# Side-chain replacements in a minibinder against a DUF3782 protein

The target was a DUF3782 domain-containing protein from the TACK group.

Target sequence: MREAKKEFIELLERDEEFRYTVAGFLGLSEILKRLEKLEEGQNKLWEEVKKIWEEVRLIRIDYNRMRKYIRVGFGDLGRALRVTFEDHSASFLEVLLEEPEYTDARIERKVLVHDGEAVEINMFCEDPLVVGEATISIESMEEAEKEVEKLLKRVEIVEKRYGKRPMLVVLSVARPAPGVSRRLEDLAKRHGIKLVLGEEIEEAIAI

Starting binder sequence: SPSERLRRLKREFLRPLYRPGRRGIRNVDPIAIALAVAAADVFEETGDAELAEALMREAIARLQRQLQ

Modelled complex:
């Protein structure tokens, strides 16, 4: 089974025609079922192979559009993969942690029970201890202060639970309103929070 | 859950694409991207979690080999 998978992948890499045919199967499972039924005659098989080649051509056109779409930017890839800003932020932070020495750190959502209530931490790692929040937008200076206060409250909960301060406290904001960025920077510096903006994450994508 | 497992795999796919402080790698394997997008589409359109996960794992493996 694993040897067949390796051969399949090697064909994808070497054979452009095979590569496009595999993409067809992934989007055109009905055609595959029709091919299974062609055991009844060679002429029917030839007609279905011709139809498959036309569908491969159409998929090649769609693939090229997708490739162009992916190269346009961060948001387009996120939409194509159906992932959130939180997912992007967490993956970005994991790569940042690799740079110094934490190659196996993974950042996940964590639910803690505090005073009988569930508290969700958007971006959490136990070792190294990391606490973070990801939000799409902050529209006002008042909202900026509230977001920082909320994060700091979660840091306090984590400190009590784990008996130590987080190595890293992060606030990720995809699109702060004009003028809010300076307030966020001031608050982050004052409280030892690493501020990560969506544009910084977008610039880091190697596409 | 299947949805949560796929989300974690998408995260693993995204990690090799981020290179902070470096210029972007322009030659990301287009097959890896296509497989990852196909995984998301398969799951959204059909709910076939096994196929979606297999496609995403293959996308990840291709990126890992490219980056070695």
């Amino acid at each position: 089974m694993r040897e067949a998978k390796k051969e399949f992948i090697e064909l994808l890499e070497r054979d452009e025609e095979f590569r496009y045919t595999v993409a067809g199967f992934l989007g055109l499972s009905e055609i595959l079922k029709r091919l299974e039924k062609l055991e009844e005659g060679q002429n029917k098989l030839w007609e279905e192979v011709k139809k498959i080649w036309e569908e491969v051509r159409l998929i090649r056109i769609d693939y090229n559009r997708m490739r162009k779409y992916i190269r346009v930017g961060f948001g387009d890839l996120g939409r194509a993969l159906r992932v959130t800003f939180e997912d992007h932020s967490a993956s970005f932070l994991e790569v940042l942690l690799e740079e110094p020495e934490y190659t196996d750190a993974r950042i996940e959502r964590k639910v803690l029970v505090h005073d009988g209530e569930a508290v969700e931490i958007n971006m959490f790692c136990e070792d190294p201890l990391v606490v973070g929040e990801a939000t799409i937008s902050i529209e006002s200076m008042e909202e900026a202060e509230k977001e920082v206060e909320k994060l700091l409250k979660r840091v306090e909960i984590v400190e009590k639970r784990y008996g130590k301060r987080p190595m890293l406290v992060v606030l990720s904001v995809a699109r702060p309103a004009p003028g809010v960025s300076r307030r966020l920077e001031d608050l982050a510096k004052r409280h030892g929070i690493k501020l990560v903006l969506g544009e910084e994450i977008e610039e880091a994508i190697a596409i | 859950s299947p949805s949560e497992r796929l989300r974690r795999l998408k995260r693993e796919f995204l990690r090799p694409l981020y290179r902070p402080g470096r210029r972007g790698i322009r030659n990301v394997d287009p097959i890896a991207i296509a497989l990852a997008v196909a995984a998301a589409d398969v799951f959204e359109e059909t709910g076939d979690a096994e196929l979606a996960e297999a496609l995403m794992r293959e996308a990840i493996a291709r990126l890992q080999r490219q980056l070695q």

All structures and outcomes described here were computed predictions, and none was measured experimentally.

## Arg11→Gly + Leu35→Phe

The binder replacements Arg11→Gly + Leu35→Phe were predicted to impair binding severely, so the starting design remained the current lead. Arg11, in the binder's first helix, had formed salt bridges with target Glu94 and Glu108, hydrogen-bonded to Ser91 and the Ile107 backbone, and rested against Asp87 and Ala90. Binder Leu35, in the second helix, had no persistent target contact. The mutant could not be placed reliably, plausibly because glycine removed arginine's polar network and is also a poor helix former.

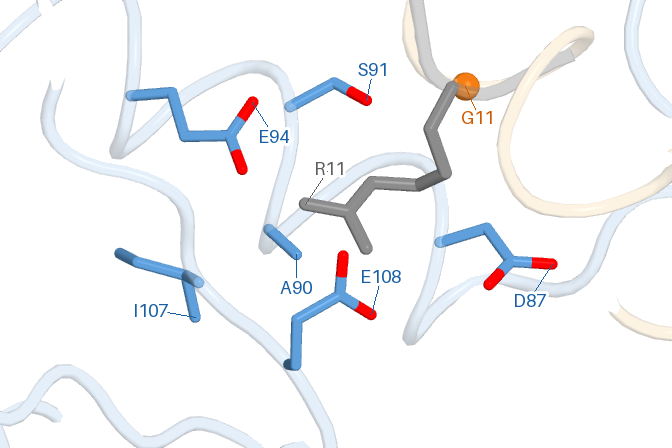
Arg11→Gly overlaid on the earlier pose, with the old side chain gray, the new residue orange, and target residues including Asp87, Glu94 and Glu108 blue. Throughout, dashed lines are the polar contacts of just the one model drawn; the text follows the consensus of the predictions, so the two can differ.

## Leu14→Glu + Glu44→Gln

The Leu14→Glu + Glu44→Gln mutant was predicted to bind far worse and was discarded. Leu14, in the binder's first helix, had lain against target Val83 and His88, while Glu44 in its second helix had touched target Arg82. No dependable complex emerged. The cost of burying a carboxylate in leucine's place was a likely cause.

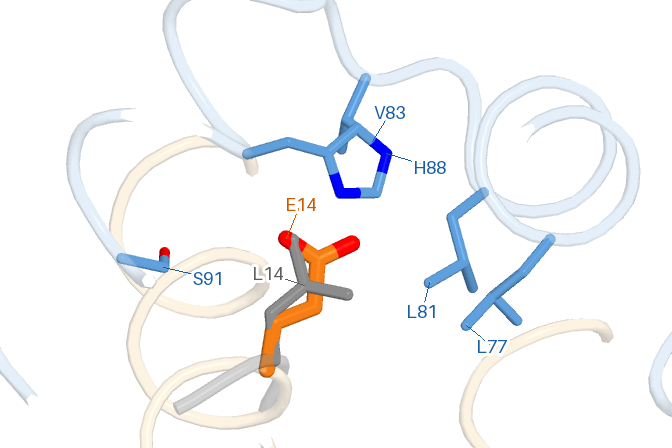
Leu14→Glu overlaid on the earlier pose, with target Val83, His88 and Ser91.

## Arg11→Gln + Ala40→Thr

With Arg11→Gln + Ala40→Thr, predicted binding was much weaker, and neither replacement was kept. The binder's placement was uncertain. Glutamine can form hydrogen bonds but lacks the charge to pair with target Glu94 and Glu108, which may explain the loss. Threonine could also have disturbed the second helix where binder Ala40 had met target Leu81.

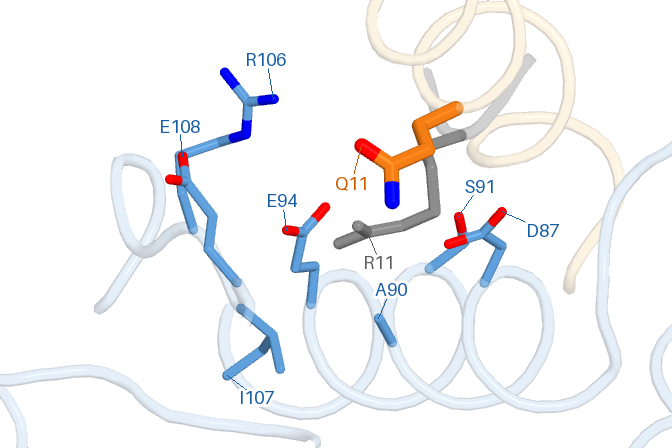
Arg11→Gln with target Asp87, Ser91, Glu94 and Glu108.

## Lys10→Asp + Leu35→Phe

Lys10→Asp + Leu35→Phe was predicted to be very harmful, leaving the current lead unchanged. Lys10, in the binder's first helix, had hydrogen-bonded to the backbone of target Leu81 and Arg82 and leaned on Val83. The mutant had no well-defined position on the target. Aspartate may have been poorly suited to facing backbone oxygens, but binder Phe35 had now appeared in two heavy predicted losses and could not be assumed neutral.

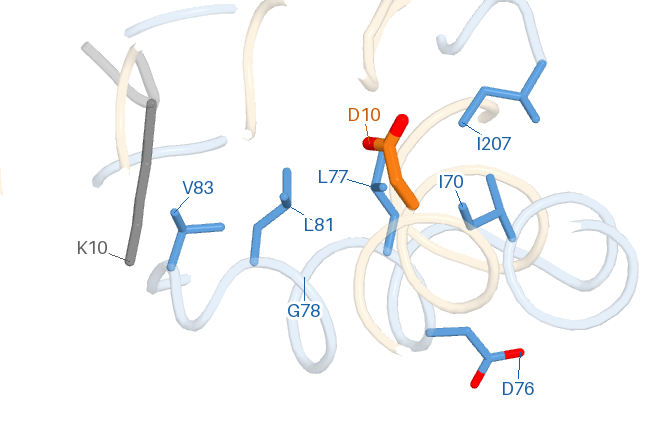
Lys10→Asp overlaid on the earlier pose, with target Leu77, Leu81 and Val83.

## Tyr18→Phe + Pro20→Leu

Tyr18→Phe + Pro20→Leu was predicted to improve binding greatly, and this mutant became the current lead. Both positions lay in the first helix. Binder Phe18 lost tyrosine's hydrogen bond to target His88 and its contact with Phe74, but stayed among Ser91, Phe92, Val95, Ile201 and Ile205 and also pressed against His88 and Ala204. Binder Pro20 had contacted target Val95 and Leu96, whereas leucine only grazed Ala206.

The binder shifted, bringing its Leu14, Leu17 and Arg19 against target Ser91, Ile205 and Val95, respectively. Removing proline may have let the helix settle more favorably, although neither replacement was tested alone.

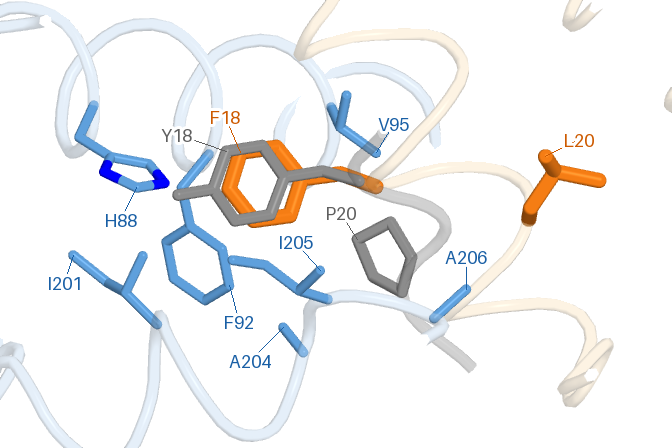
Tyr18→Phe + Pro20→Leu with target His88, Phe92, Val95, Ile205 and Ala206.

## Phe18→Tyr + Ala40→Val

The Phe18→Tyr + Ala40→Val mutant was predicted to bind better and became the current lead, retaining Leu20. Binder Tyr18 recovered its hydrogen bond to target His88 within the same largely hydrophobic pocket, and binder Val40 reached target Arg82 as well as Leu81. As the pose adjusted, binder Leu17 formed a backbone hydrogen bond with target Ala206, while binder Arg7 and Arg11 lost their salt bridges to target Asp87. The restored hydroxyl, the bulkier valine or both could have accounted for the gain.

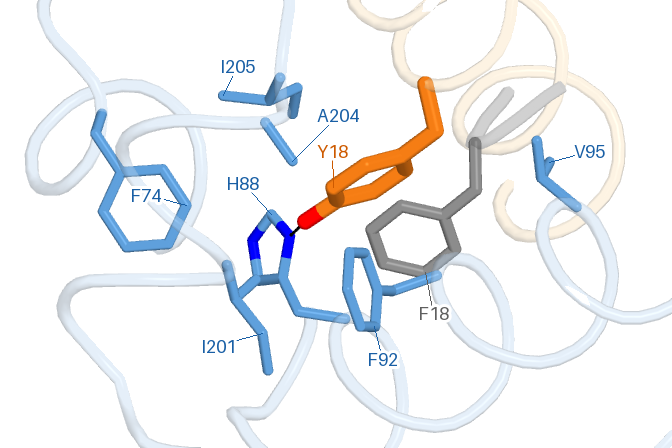
Phe18→Tyr with target His88, Phe92, Val95 and Ile201.

## Leu14→Lys + Ile31→Ala

Leu14→Lys + Ile31→Ala was predicted to impair binding sharply and was not retained. Binder Leu14 had nestled against target Asp87, His88 and Ser91, whereas binder Ile31, in the second helix, had no regular partner. The complex could not be modelled with confidence. Together with the glutamate mutant, this suggested that position 14 tolerated neither charge.

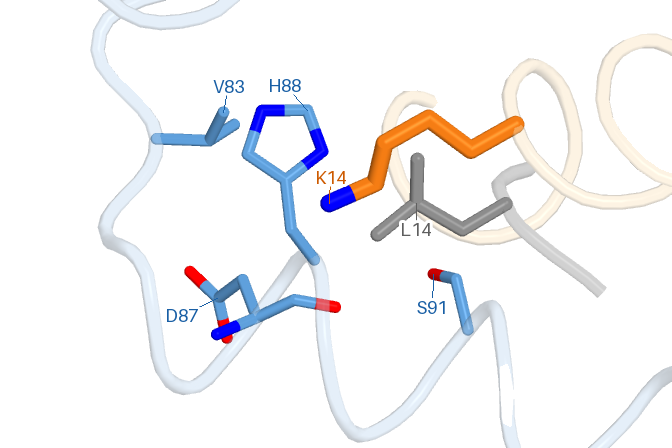
Leu14→Lys with target Val83, Asp87, His88 and Ser91.

## Lys10→Gln + Glu45→Arg

For Lys10→Gln + Glu45→Arg, predicted binding was weaker, and the current lead stood. Binder Gln10 kept the hydrogen bond to the target Leu81 backbone but lost lysine's contacts with Arg82 and Val83. Position 45, in the second helix, engaged the target in neither form. The binder moved, and its Arg7 switched from target Glu108 to Asp87. It was unclear whether the local changes, this movement or the charge reversal at position 45 mattered most.

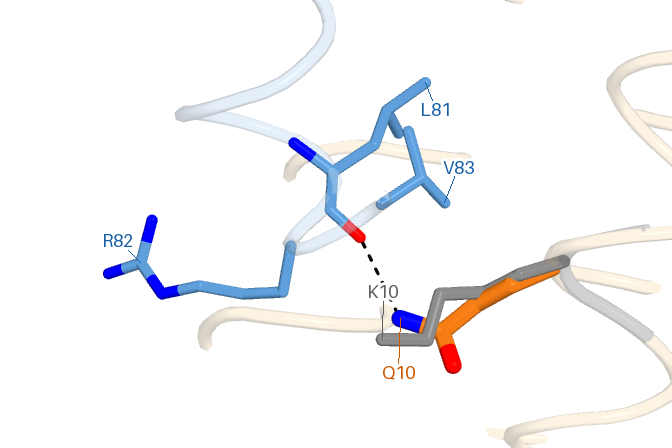
Lys10→Gln with target Leu81, Arg82 and Val83, the earlier binder overlaid on the new pose.

## Leu17→Phe + Asp48→Gln

The Leu17→Phe + Asp48→Gln mutant was predicted to bind much worse and was set aside. Leu17, in the binder's first helix, had touched target Ile205 and shared a backbone hydrogen bond with Ala206. Phenylalanine instead met target Phe74 and Leu77, and the displaced binder also lost the hydrogen bond from its Arg26 to the target Glu203 backbone. Because binder loop position 48 had no lasting contact before or after, poor accommodation of the larger ring seemed the likelier cause.

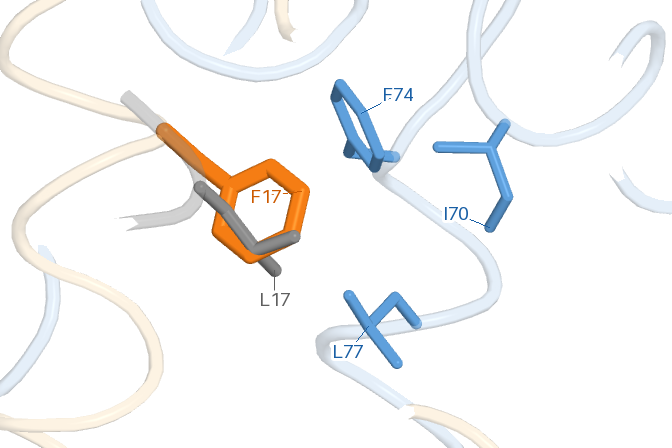
Leu17→Phe with target Ile70, Phe74 and Leu77, the earlier binder overlaid on the new pose.

## Leu17→Glu + Arg62→Tyr

Leu17→Glu + Arg62→Tyr was predicted to be highly harmful and was dropped. No trustworthy arrangement of the chains was obtained. Arg62, in the binder's third helix, had made no consistent target contact, so the simplest inference was that glutamate could not substitute for leucine beside the target's nonpolar Ile205.

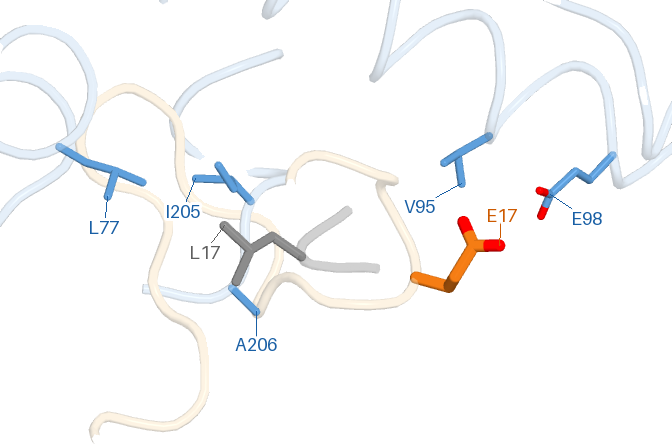
Leu17→Glu overlaid on the earlier pose, with target Leu77, Ile205 and Ala206.

## Arg7→His + Pro16→Asn

Arg7→His + Pro16→Asn was predicted to be helpful, and both first-helix replacements entered the current lead. Binder Arg7 had formed a salt bridge with target Glu108, whereas histidine hydrogen-bonded to target Asp87. Position 16 had no stable contact as either residue. The pose changed, bringing binder Leu14 against target Val83 but also placing binder Arg19 near the like-charged target Arg106. Removing another helical proline may have eased backbone strain, but its contribution was not separated from that of histidine.

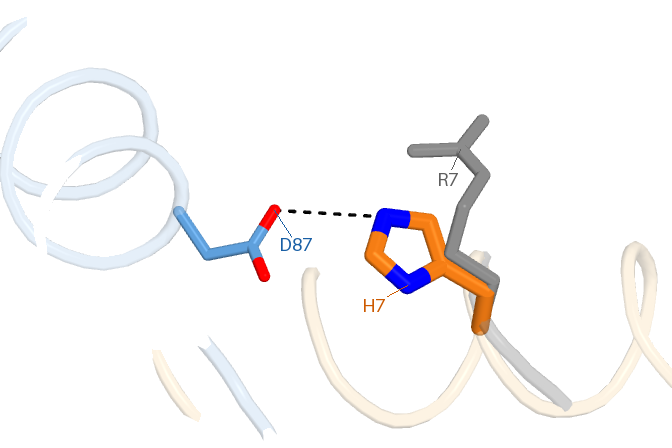
Arg7→His with target Asp87, the earlier binder overlaid on the new pose.

## Lys10→Val + Glu50→Ala

Lys10→Val + Glu50→Ala was predicted to be harmless but offered no gain and was not adopted. Binder Val10 lost lysine's hydrogen bonds and merely brushed target Leu81 and Val83, while position 50, in the third helix, remained without a partner. A salt bridge appeared between binder Asp41 and target Arg82. The lysine contacts therefore seemed dispensable here, or were offset by this pairing.

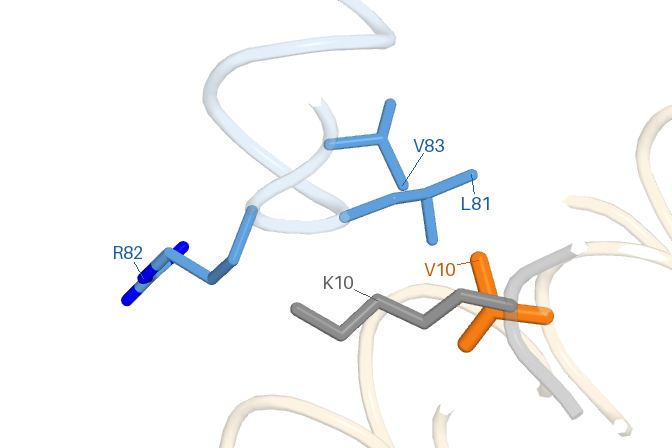
Lys10→Val with target Leu81, Arg82 and Val83.

## His7→Lys + Glu58→Leu

With His7→Lys + Glu58→Leu, predicted binding was essentially unchanged, and the current lead was kept. Binder Lys7 lost histidine's hydrogen bond to target Asp87 and found no lasting substitute. Position 58, in the third helix, had no regular target contact either way. That hydrogen bond thus appeared to contribute little, indirectly supporting a role for Pro16→Asn in the earlier gain.

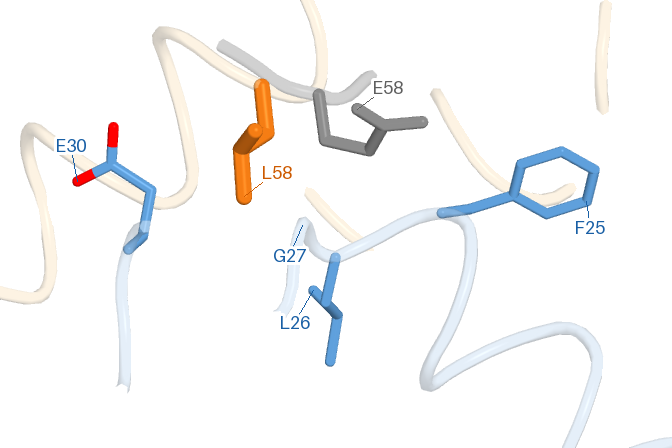
Glu58→Leu with target Phe25, Leu26, Gly27 and Glu30.

## Lys10→Ser + Leu14→Lys

The Lys10→Ser + Leu14→Lys mutant was predicted to bind far worse and was rejected. Binder Ser10 no longer engaged the target, and binder Lys14 stayed against target Asp87 and His88 but lost Val83 and Ser91. In the altered pose, binder Phe13 also left target Leu81. Since valine had been tolerated at position 10, the charge at position 14 was the more probable cause.

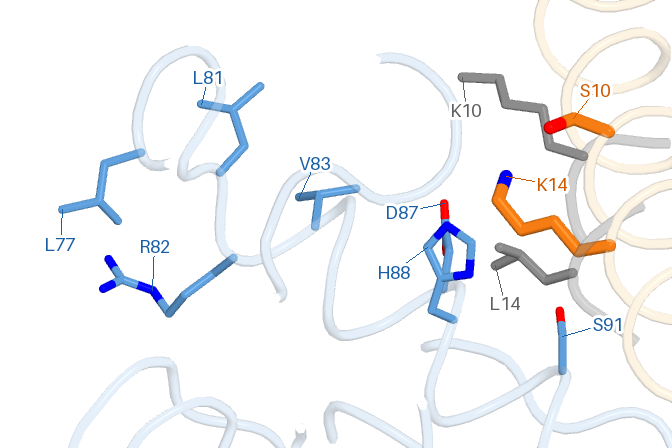
Lys10→Ser + Leu14→Lys with target Leu81, Val83, Asp87, His88 and Ser91.

## Arg11→His + Glu44→Gln

Arg11→His + Glu44→Gln was predicted to impair binding and was not carried forward. Binder His11 hydrogen-bonded to target Asp87 and Ser91 but did not reach Glu94, Glu108 or the Ile107 backbone. The binder shifted and its His7 lost target Asp87, while its Gln44 preserved the contact with target Arg82. The shorter, mostly neutral histidine apparently reproduced only part of arginine's role.

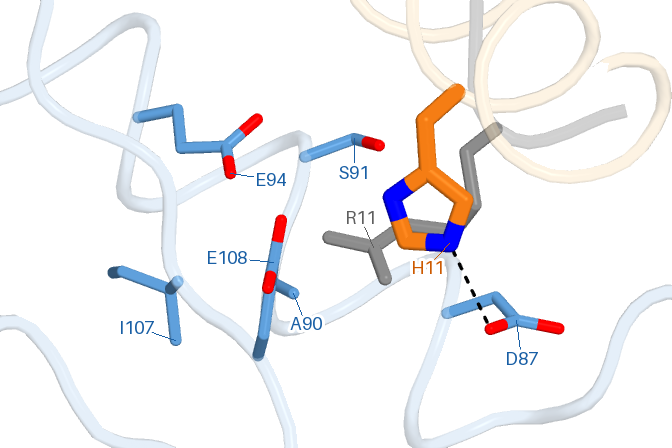
Arg11→His with target Asp87, Ser91, Glu94 and Glu108.

## Asp48→Lys + Leu51→Phe

Asp48→Lys + Leu51→Phe was predicted to leave binding about the same, so the current lead did not change. Neither binder loop position 48 nor third-helix position 51 contacted the target consistently before or after replacement, which probably explained the tolerance of a reversed charge and a larger side chain.

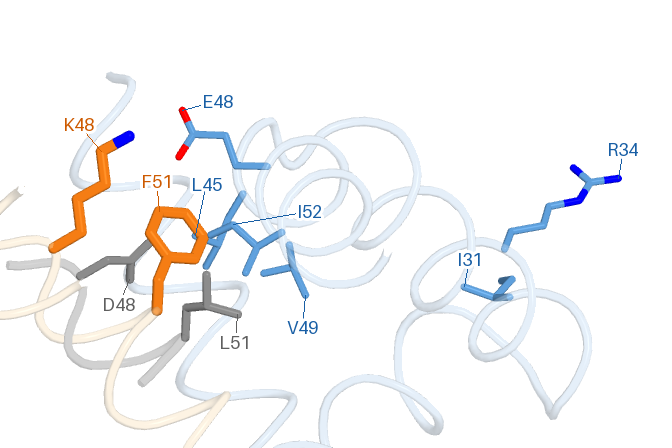
Asp48→Lys + Leu51→Phe with target Ile31, Arg34, Leu45 and Glu48.

## Arg11→Ser + Leu20→Ser

After Arg11→Ser + Leu20→Ser, predicted binding was much weaker, and the mutant was discarded. Of arginine's network, binder Ser11 retained only a glancing contact with target Ser91. Binder Ser20 lost leucine's marginal contact with target Ala206, and binder His7 no longer bonded to target Asp87. The loss at position 11 probably dominated, in line with the other mutants there.

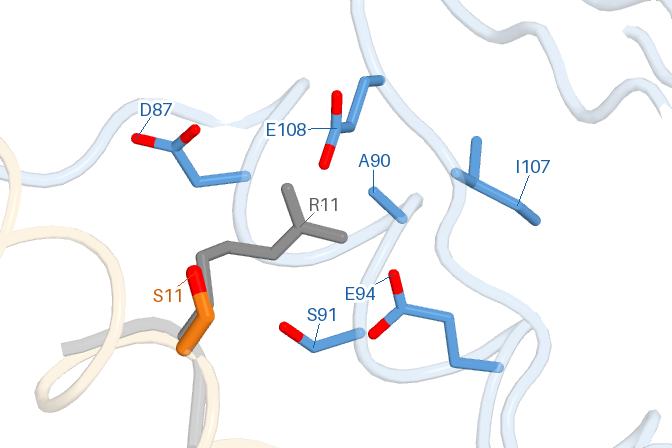
Arg11→Ser with target Asp87, Ser91, Glu94 and Glu108.

## Leu14→Val + Tyr18→Arg

Leu14→Val + Tyr18→Arg was predicted to impair binding greatly, and neither replacement was adopted. Binder Val14 reached only target Ser91, giving up Val83, Asp87 and His88. Binder Arg18 hydrogen-bonded to target His88 and the Ile201 backbone but lost the ring's contacts with Val95, Ala204 and Ile205. The accompanying shift broke the salt bridge from binder Arg11 to target Glu108 and the backbone bond from binder Leu17 to target Ala206. Polar bonding apparently could not compensate for reduced packing at the two positions.

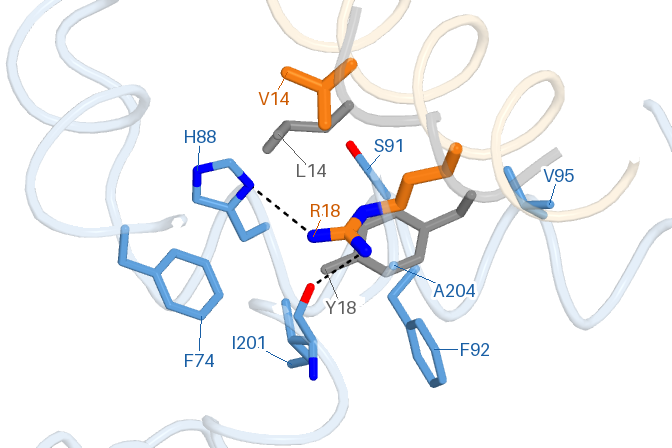
Leu14→Val + Tyr18→Arg with target His88, Ser91, Phe92, Val95 and Ile201.

## Arg7→His + Pro16→Asn + Pro20→Leu + Ala40→Val

The best design overall carried Arg7→His + Pro16→Asn + Pro20→Leu + Ala40→Val, with its original Tyr18 restored. It was predicted to bind far better than the starting design, and its interface was modelled with confidence.

Final binder sequence: SPSERLHRLKREFLRNLYRLGRRGIRNVDPIAIALAVAAVDVFEETGDAELAEALMREAIARLQRQLQ

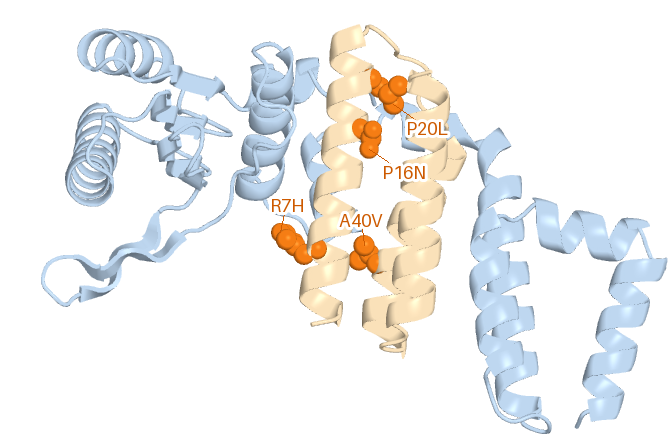
The whole final complex, with the target pale blue, the binder pale orange, and side chains differing from the start as orange spheres.

## What the predictions favored

The predictions favored an interface carried by positions 11, 14, 17 and 18 of the binder's first helix, although paired replacements made each assignment an inference. Position 11 called for arginine, long and charged enough to link target Glu94 and Glu108. Leucine suited position 14, against target Val83, Asp87, His88 and Ser91, and position 17, beside target Ile205 and Ala206. Position 18 favored an aromatic ring among target Phe92, Val95, Ile201 and Ile205, with tyrosine adding a hydrogen bond to His88.

Around this core, binder Arg15, Arg19 and Arg22 paired with target Glu94, Glu98 and Glu99, respectively, although these arginines were never varied. On the second helix, the small hydrophobic Val37 and Val40 covered target Ala80 to Arg82. Binder positions 7 and 10 tolerated some change, as did the noncontacting positions 48, 50, 51 and 58.

Predicted gains accompanied the removal of each proline at positions 16 and 20, suggesting that this helix was better without them. The predictions argued against shortening or neutralizing Arg11, placing either charge at position 14, putting an acid or a bulky ring at position 17, and combining a smaller residue at position 14 with a charged one at position 18.